# Designing a minibinder against the ribonuclease P protein

A phenylalanine sits on a helix of the ribonuclease P protein component from Flavobacteriaceae, beside hydrophobic strands and loops rich in lysine and arginine. This surface is the target for a 90-residue helical minibinder. Every structure and change in binding described here comes from computation, and none from experiment.

Target sequence: MKLTLGRNKKLKSKKATDQLFSSGSSMRKGPLRVVYFIESQGGEHQIGVSVGKRFFKSAVDRNRIKRLMRESYRLHQELLPVSEAVHLKAMFIYQSGKMPDYDYIESLTKKLLKELTKKVAS

Starting binder: GGEEEEAAERARAKAIFKALIVLYLQAGERQEGASEEEKGEVIEFYVPELRRTAISIGFSDEKVEVYVAVFEVILSDPDMLAEFVREAQQ

Backbone model:
């Protein structure tokens, strides 16, 4: 199984952001939130990660957390299988001032992916 | 119908976020040389205002959480912030 995130799986910035504004939904598990929009077109899910700037002022720290988030999604993306009917545009956002370790991010990511699967299956 | 209502909601959401981006930039300008902690405090100050404003114009709690989350994403991504600022200045 290929466990990397290609360019086509990354969330595109401006258009996707506009869609998340106007039509997005949100879920949270602890400090990890996902904001998502479901497109009525099959294909690869588009996933982005972000860390709240108000919680971590250092870009180095924010990038470290983003890497943990990307890796966690990459290793567990099978929990959110590709669909011929719909795909997600989703942004995972870490909203805490506590530096997380990988196991913590992984636990929260898996919980959110399971909930997202219920939304996609509907 | 439903497309017009969705378009109106998108317009309101964009207007709220444009106003908050402008406020963030104005706060940054007034605090030239401000530490990252001080800039974070400005953002934290305006998040309750975003929440209150969205509620006052009839957005659901769920939509408010979406708007706040997306606002933080834009502020945390230099490319998104630059594009949003460029659009707001037109």
């Amino acid at each position: 199984m290929k466990l990397t995130l290609g360019r086509n799986k990354k969330l595109k910035s401006k258009k996707a952001t506009d869609q998340l504004f106007s039509s997005g939904s949100s879920m949270r598990k602890g400090p990890l939130r996902v904001v998502y929009f479901i497109e009525s077109q099959g294909g690869e899910h588009q996933i982005g990660v972000s860390v709240g700037k108000r919680f971590f002022k250092s870009a180095v720290d924010r990038n470290r957390i983003k890497r943990l988030m990307r890796e966690s999604y990459r290793l567990h993306q099978e929990l959110l299988p590709v669909s011929e009917a719909v795909h997600l545009k989703a942004m995972f956002i870490y909203q805490s001032g506590k530096m997380p370790d990988y196991d913590y991010i992984e636990s929260l990511t898996k919980k959110l992916l399971k909930e997202l699967t219920k939304k996609v299956a509907s | 119908g439903g497309e017009e209502e969705e378009a109106a909601e998108r317009a309101r959401a964009k207007a709220i976020f444009k106003a908050l981006i402008v406020l963030y930039l104005q706060a940054g300008e007034r605090q030239e040389g401000a530490s990252e902690e001080e800039k974070g405090e400005v953002i934290e100050f305006y998040v309750p205002e975003l929440r209150r404003t969205a509620i006052s114009i009839g957005f659901s709690d769920e939509k408010v959480e979406v708007y706040v989350a997306v606002f933080e994403v834009i502020l945390s991504d230099p490319d998104m912030l630059a594009e949003f600022v460029r659009e707001a200045q037109q």

That phenylalanine is target F21, and the starting binder meets it with F17 on helix 1 and with Y67 and V70 on helix 3. Binder helices 2 and 3 reach the target loop around R54, while helix 4 lies near target K14. Each step makes one or two substitutions in the reference, the best design so far, and is judged against it.

## Step 1: S to W at position 76

Changing S to W at position 76, on helix 3, decreases predicted affinity. The serine only grazes the target from S50 to K53, and the tryptophan variant cannot be placed on the target reliably. There may be too little room for a bulky ring beside this loop. S76 stays.

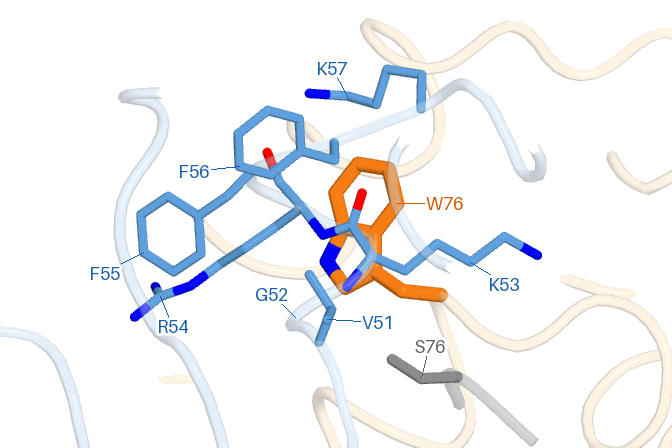
S to W at position 76, overlaid on the earlier pose near target V51 to K57, with the old side chain gray, the new one orange and target residues blue. Here and below, any dashes link polar atoms that lie close in one sampled model; only those that persist from model to model count as bonds in the text.

## Step 2: E to R at position 65

The substitution of E to R at position 65, also on helix 3, is predicted to be neutral. A salt bridge to R33 on a target strand gives way to two neighboring positive charges. Tolerance of this reversal suggests that the pair contributes little, and the reference is unchanged.

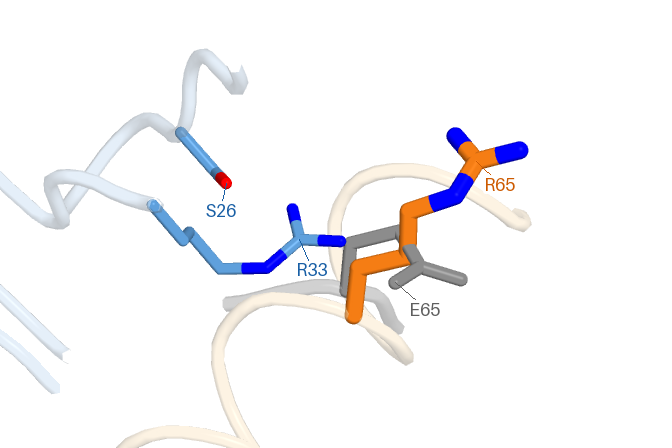
E to R at position 65, with target S26 and R33.

## Step 3: E to D at position 87

Predicted affinity holds steady with E to D at position 87, on helix 4. The shorter acid keeps the salt bridge to target K14 and rests against that lysine, but also sits near the negative charge of target D18. These effects may offset each other. The reference keeps E87.

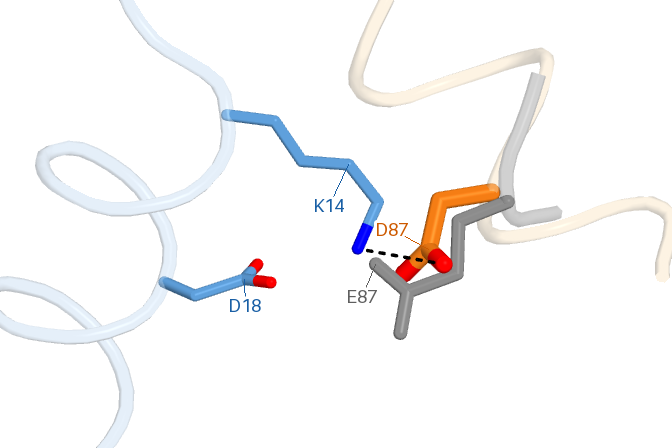
E to D at position 87 beside target K14 and D18, with the old binder overlaid on the new pose.

## Step 4: E to D at position 44

On helix 2, E to D at position 44 has essentially no predicted effect. Both acids lie against target R54, and the aspartate adds a salt bridge to target K57. Surface ion pairs must compete with water, which may explain why this one brings no benefit. It is not carried forward.

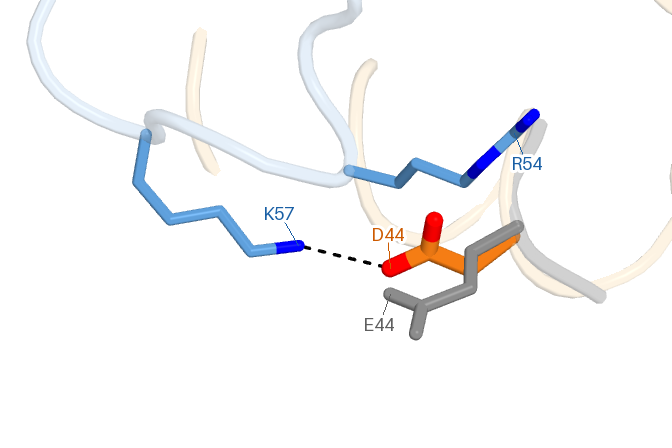
E to D at position 44 beside target R54 and K57, with the old binder overlaid on the new pose.

## Step 5: Y to K at position 67

With Y to K at position 67, on helix 3, predicted affinity rises sharply. The tyrosine leans on target F21, while the lysine both touches that residue and hydrogen-bonds to its backbone. Lysine probably suits the spot because its flexible carbon chain can lie along a ring while its amine reaches a carbonyl.

Elsewhere, binder E36 gains a salt bridge to target R62, and binder V73 and F84 meet target S50 and K14, respectively. This variant becomes the reference.

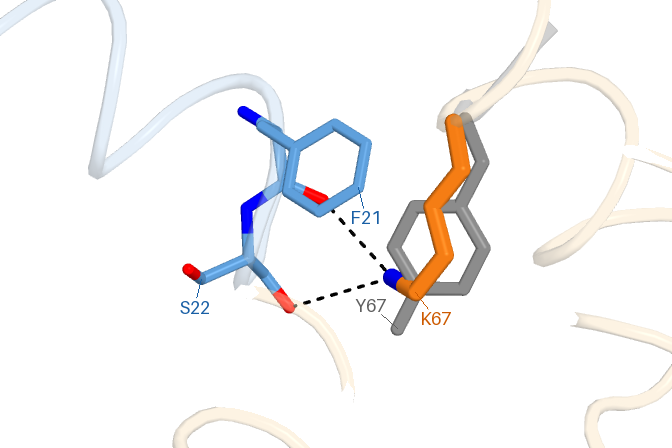
Y to K at position 67, with target F21 and S22.

## Step 6: E to N at position 72

Changing E to N at position 72, on helix 3, is computed to be strongly unfavorable. The glutamate fits against target G52 and R54 and forms a salt bridge with the arginine. Asparagine, shorter and uncharged, makes no lasting contact.

The bridge from binder E36 to target R62 also goes, as does the contact of binder I43 with target K53. E72 appears to anchor the binder to this basic loop, and it stays.

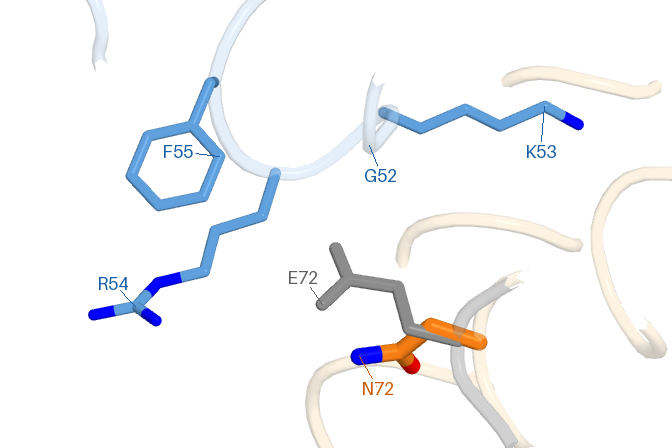
E to N at position 72, with target G52, K53, R54 and F55.

## Step 7: V to D at position 47 and E to G at position 72

Combining V to D at position 47 with E to G at position 72 has a large negative predicted effect. In the reference, V47 on helix 2 just brushes target R54, while binder E72 pairs with its charge. The variant has no dependable modelled pose.

Losing E72 could account for this, as step 6 suggests, but glycine and aspartate both tend to weaken helices, and their effects cannot be separated here. Neither is kept.

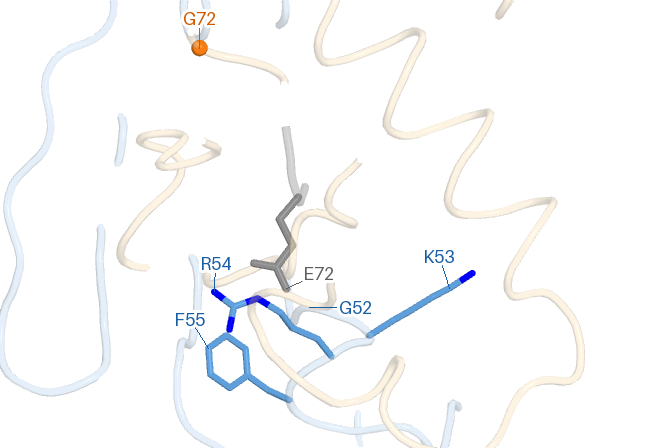
E to G at position 72, overlaid on the earlier pose near target G52 to F55.

## Step 8: E to A at position 44 and F to R at position 84

Together, E to A at position 44 and F to R at position 84 increase predicted affinity. A44 still touches target R54 but gives up the salt bridge that E44 makes to target K57 in the current reference. On helix 4, F84 lies across target K14, T17 and D18. Arginine keeps the K14 contact despite their like charges, hydrogen-bonds to T17 and forms a salt bridge with D18. Binder D77, D79 and M80 also come against target K12.

A polar side chain plausibly suits this polar patch better, though neither substitution is tested alone. Both enter the reference.

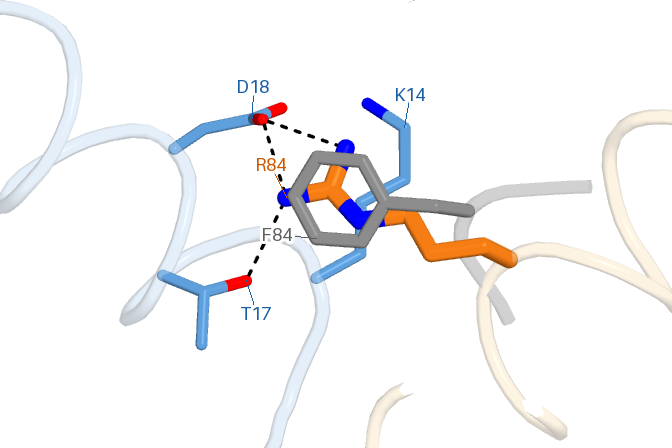
F to R at position 84, with target K14, T17 and D18.

## Step 9: D to E at position 79 and M to L at position 80

Two helix 4 substitutions, D to E at position 79 and M to L at position 80, are predicted to be neutral as a pair. E79 loses the packing and salt bridge that D79 has with target K12. L80 keeps the methionine's contacts with target K12 and T17 and adds S13, while binder L50 reaches target F21. Gains and losses may balance, and the reference stands.

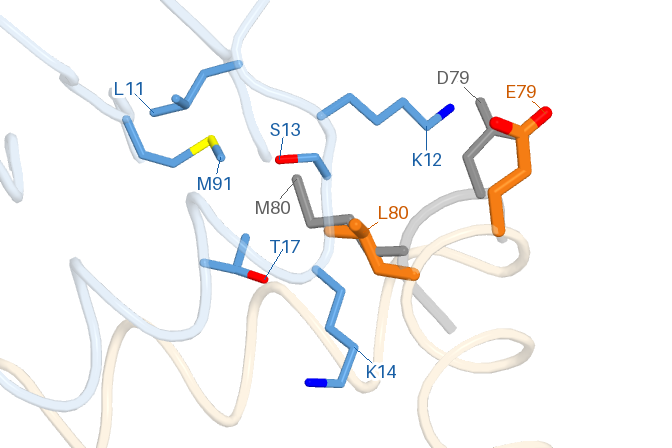
D to E at position 79 and M to L at position 80, with target residues including K12, S13 and T17.

## Step 10: S to A at position 76 and R to V at position 84

When S to A at position 76 accompanies R to V at position 84, predicted affinity falls. In the reference, S76 now hydrogen-bonds to the backbone of target K53, whereas alanine has no hydroxyl and only skims the loop. V84 retains none of the arginine's contacts with target K14, T17 and D18, and some packing on target G52 and R54 is lost too. Either substitution could be responsible, and both are dropped.

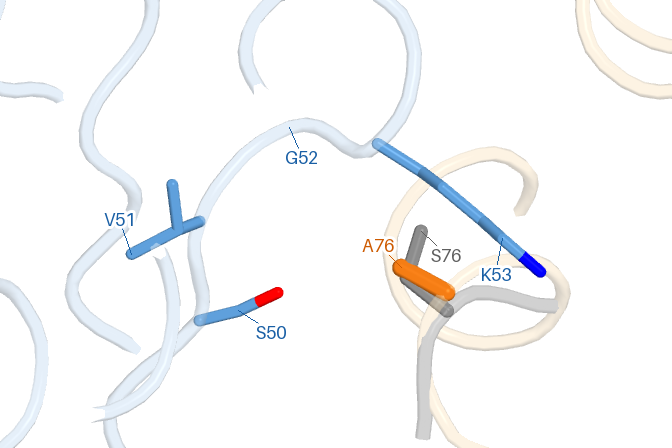
S to A at position 76, with target S50, V51, G52 and K53.

## Step 11: F to K at position 17

On helix 1, F to K at position 17 is predicted to be highly beneficial. The phenylalanine rests on target F21, but the lysine has no persistent target contact, so its own interactions do not explain the result.

Binder I16 and L20 now meet target F21, and binder I43 meets target R54, although other contacts with target T17, G52 and R54 disappear. Removing the ring may let helix 1 settle better around target F21. K17 joins the reference.

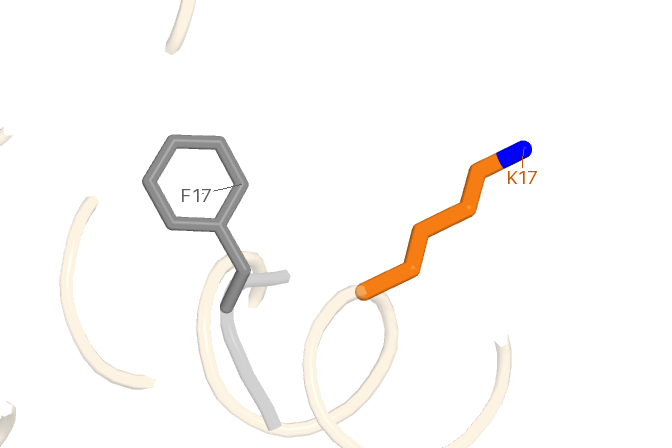
F to K at position 17, with the old binder overlaid on the new pose and no target residue near enough to draw.

## Step 12: R to D at position 84

The predicted effect of R to D at position 84 is negative. The arginine's contacts with target K14, T17 and D18 vanish as the binder shifts, and D84 pairs with target R70 instead. Binder K17 picks up target D18, but binder L50 and V70 leave target F21 and V35, respectively. Repulsion between the new acid and target D18 may drive the move. R84 remains.

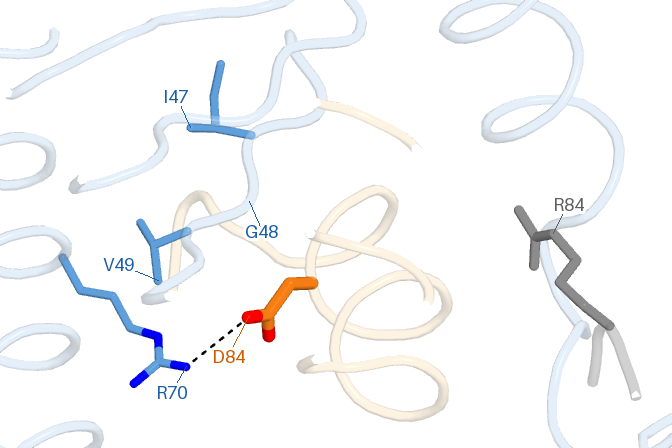
R to D at position 84 near target I47, G48, V49 and R70, with the old binder overlaid on the new pose.

## Step 13: S to K at position 76

Predicted affinity falls steeply with S to K at position 76. The lysine trades the serine's hydrogen bond to the target K53 backbone for bonds to target S50 and the backbone of V51, and lies against K53. Binder E36 loses target R62, and binder I43 loses target R54. A long, positive side chain probably disturbs the fit against this basic loop, despite its new bonds. The reference keeps S76.

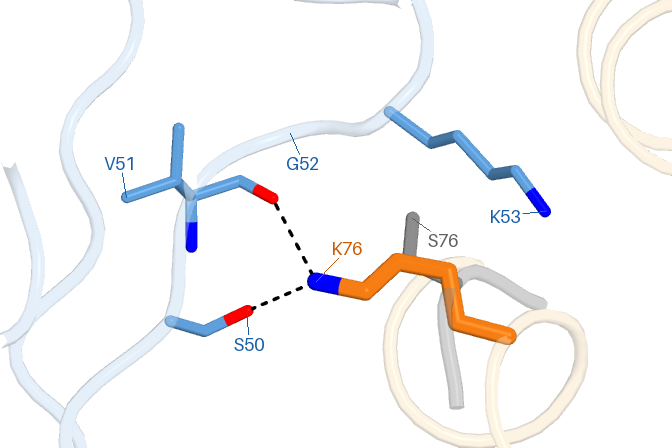
S to K at position 76, with target S50, V51, G52 and K53.

## Step 14: R to H at position 84

Changing R to H at position 84 leaves predicted affinity about the same. Histidine preserves the contact with target K14 and the hydrogen bond to T17, but not the salt bridge to D18, which therefore seems dispensable. Nearby, binder E83 gains a hydrogen bond to the target K14 backbone as binder E87 loses its bridge to that lysine. The reference is unchanged.

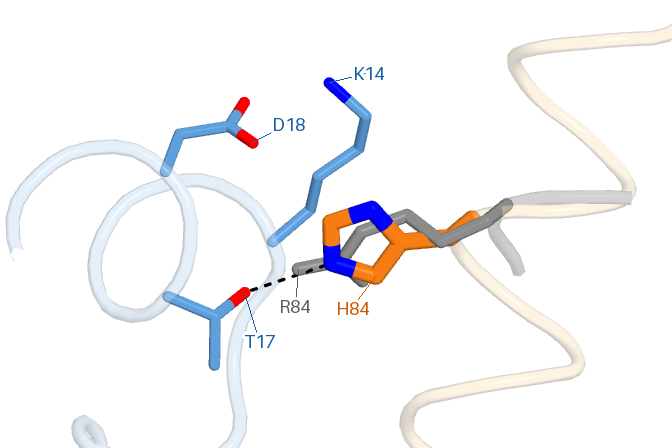
R to H at position 84, with target K14, T17 and D18.

## Step 15: R to Y at position 84

The substitution of R to Y at position 84 is computed to be neutral. Tyrosine lies against target K14 and D18, and a hydrogen bond to D18 replaces the arginine's polar links to T17 and D18. Arginine, histidine and tyrosine can all reach this helix and donate a hydrogen bond, which may matter more than charge. R84 is retained.

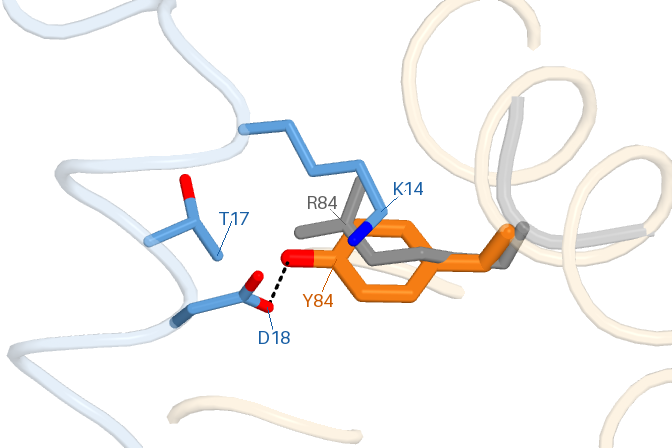
R to Y at position 84, with target K14, T17 and D18.

## Step 16: G to Q at position 40 and L to V at position 50

On helix 2, G to Q at position 40 and L to V at position 50 together have little predicted effect. Where glycine hardly reaches the target loop, glutamine hydrogen-bonds to the backbone of K53 and R54 and touches R54 and K57. The shorter V50 loses target F21, however, and binder E36 and A44 lose their links to target K53 and R54. The changes may cancel, and neither is adopted.

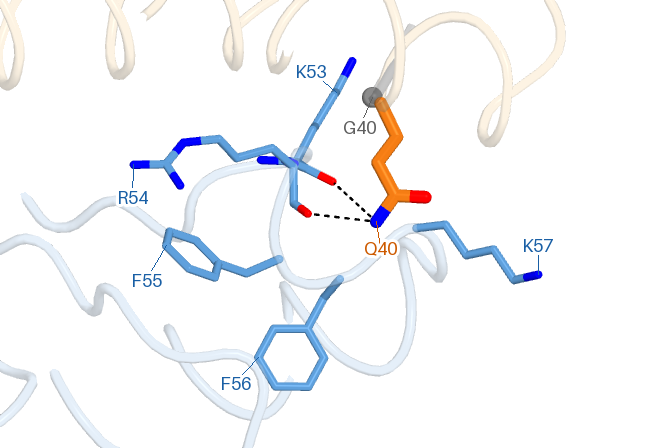
G to Q at position 40, with target K53 to K57.

## Step 17: E to R at position 36

Predicted affinity is roughly unchanged by E to R at position 36, on helix 2. Salt bridges to target K53 and R62 are replaced by a simple contact with target K57. The contacts do not explain this tolerance, but it suggests those bridges are not essential. E36 stays.

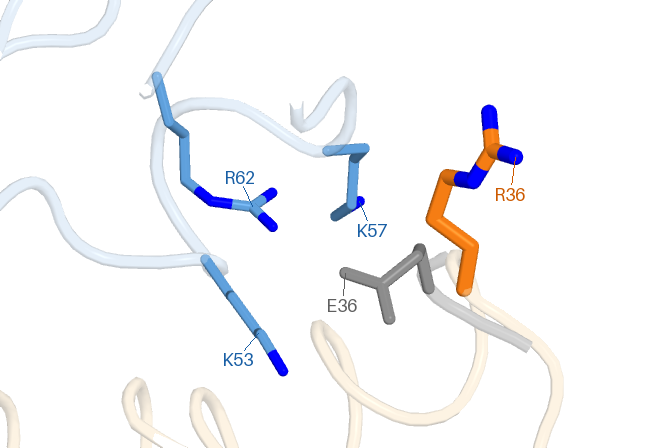
E to R at position 36, with target K53, K57 and R62.

## The final design

The best design is the reference from step 11. It carries F to K at position 17, E to A at position 44, Y to K at position 67 and F to R at position 84. Its predicted affinity is far higher than that of the start, and its interface is modelled with confidence.

Final binder: GGEEEEAAERARAKAIKKALIVLYLQAGERQEGASEEEKGEVIAFYVPELRRTAISIGFSDEKVEVKVAVFEVILSDPDMLAERVREAQQ

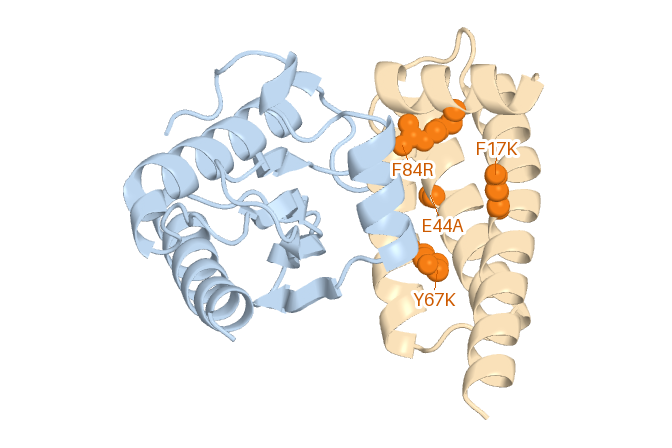
The final complex, with the target pale blue, the binder pale orange and the side chains that differ from the start as orange spheres.

## What this target wants from a binder

Around target F21, the predictions favor aliphatic packing, supplied here by binder I16, L20, L50 and V70, with a lysine at position 67 that reaches the target backbone. Lysine is strongly preferred to the starting aromatic residue at both 67 and 17, apparently indirectly at 17. Binder V70 and V73 cover the hydrophobic strand residues V35, M91 and I93, though neither valine is varied.

At the target's basic loop, the predictions favor glutamate at binder position 72 to pair with R54, and a small hydrogen-bonding serine at 76 for the K53 backbone. Beside target K14, T17 and D18, they favor a sizable hydrogen-bond donor at binder position 84, where arginine, histidine and tyrosine fare alike.

They argue against removing the acid at 72, placing tryptophan or lysine at 76, or putting aspartate at 84. Charge reversals at binder positions 36 and 65 are tolerated, so a salt bridge in a model is not enough to show that a residue carries the interface.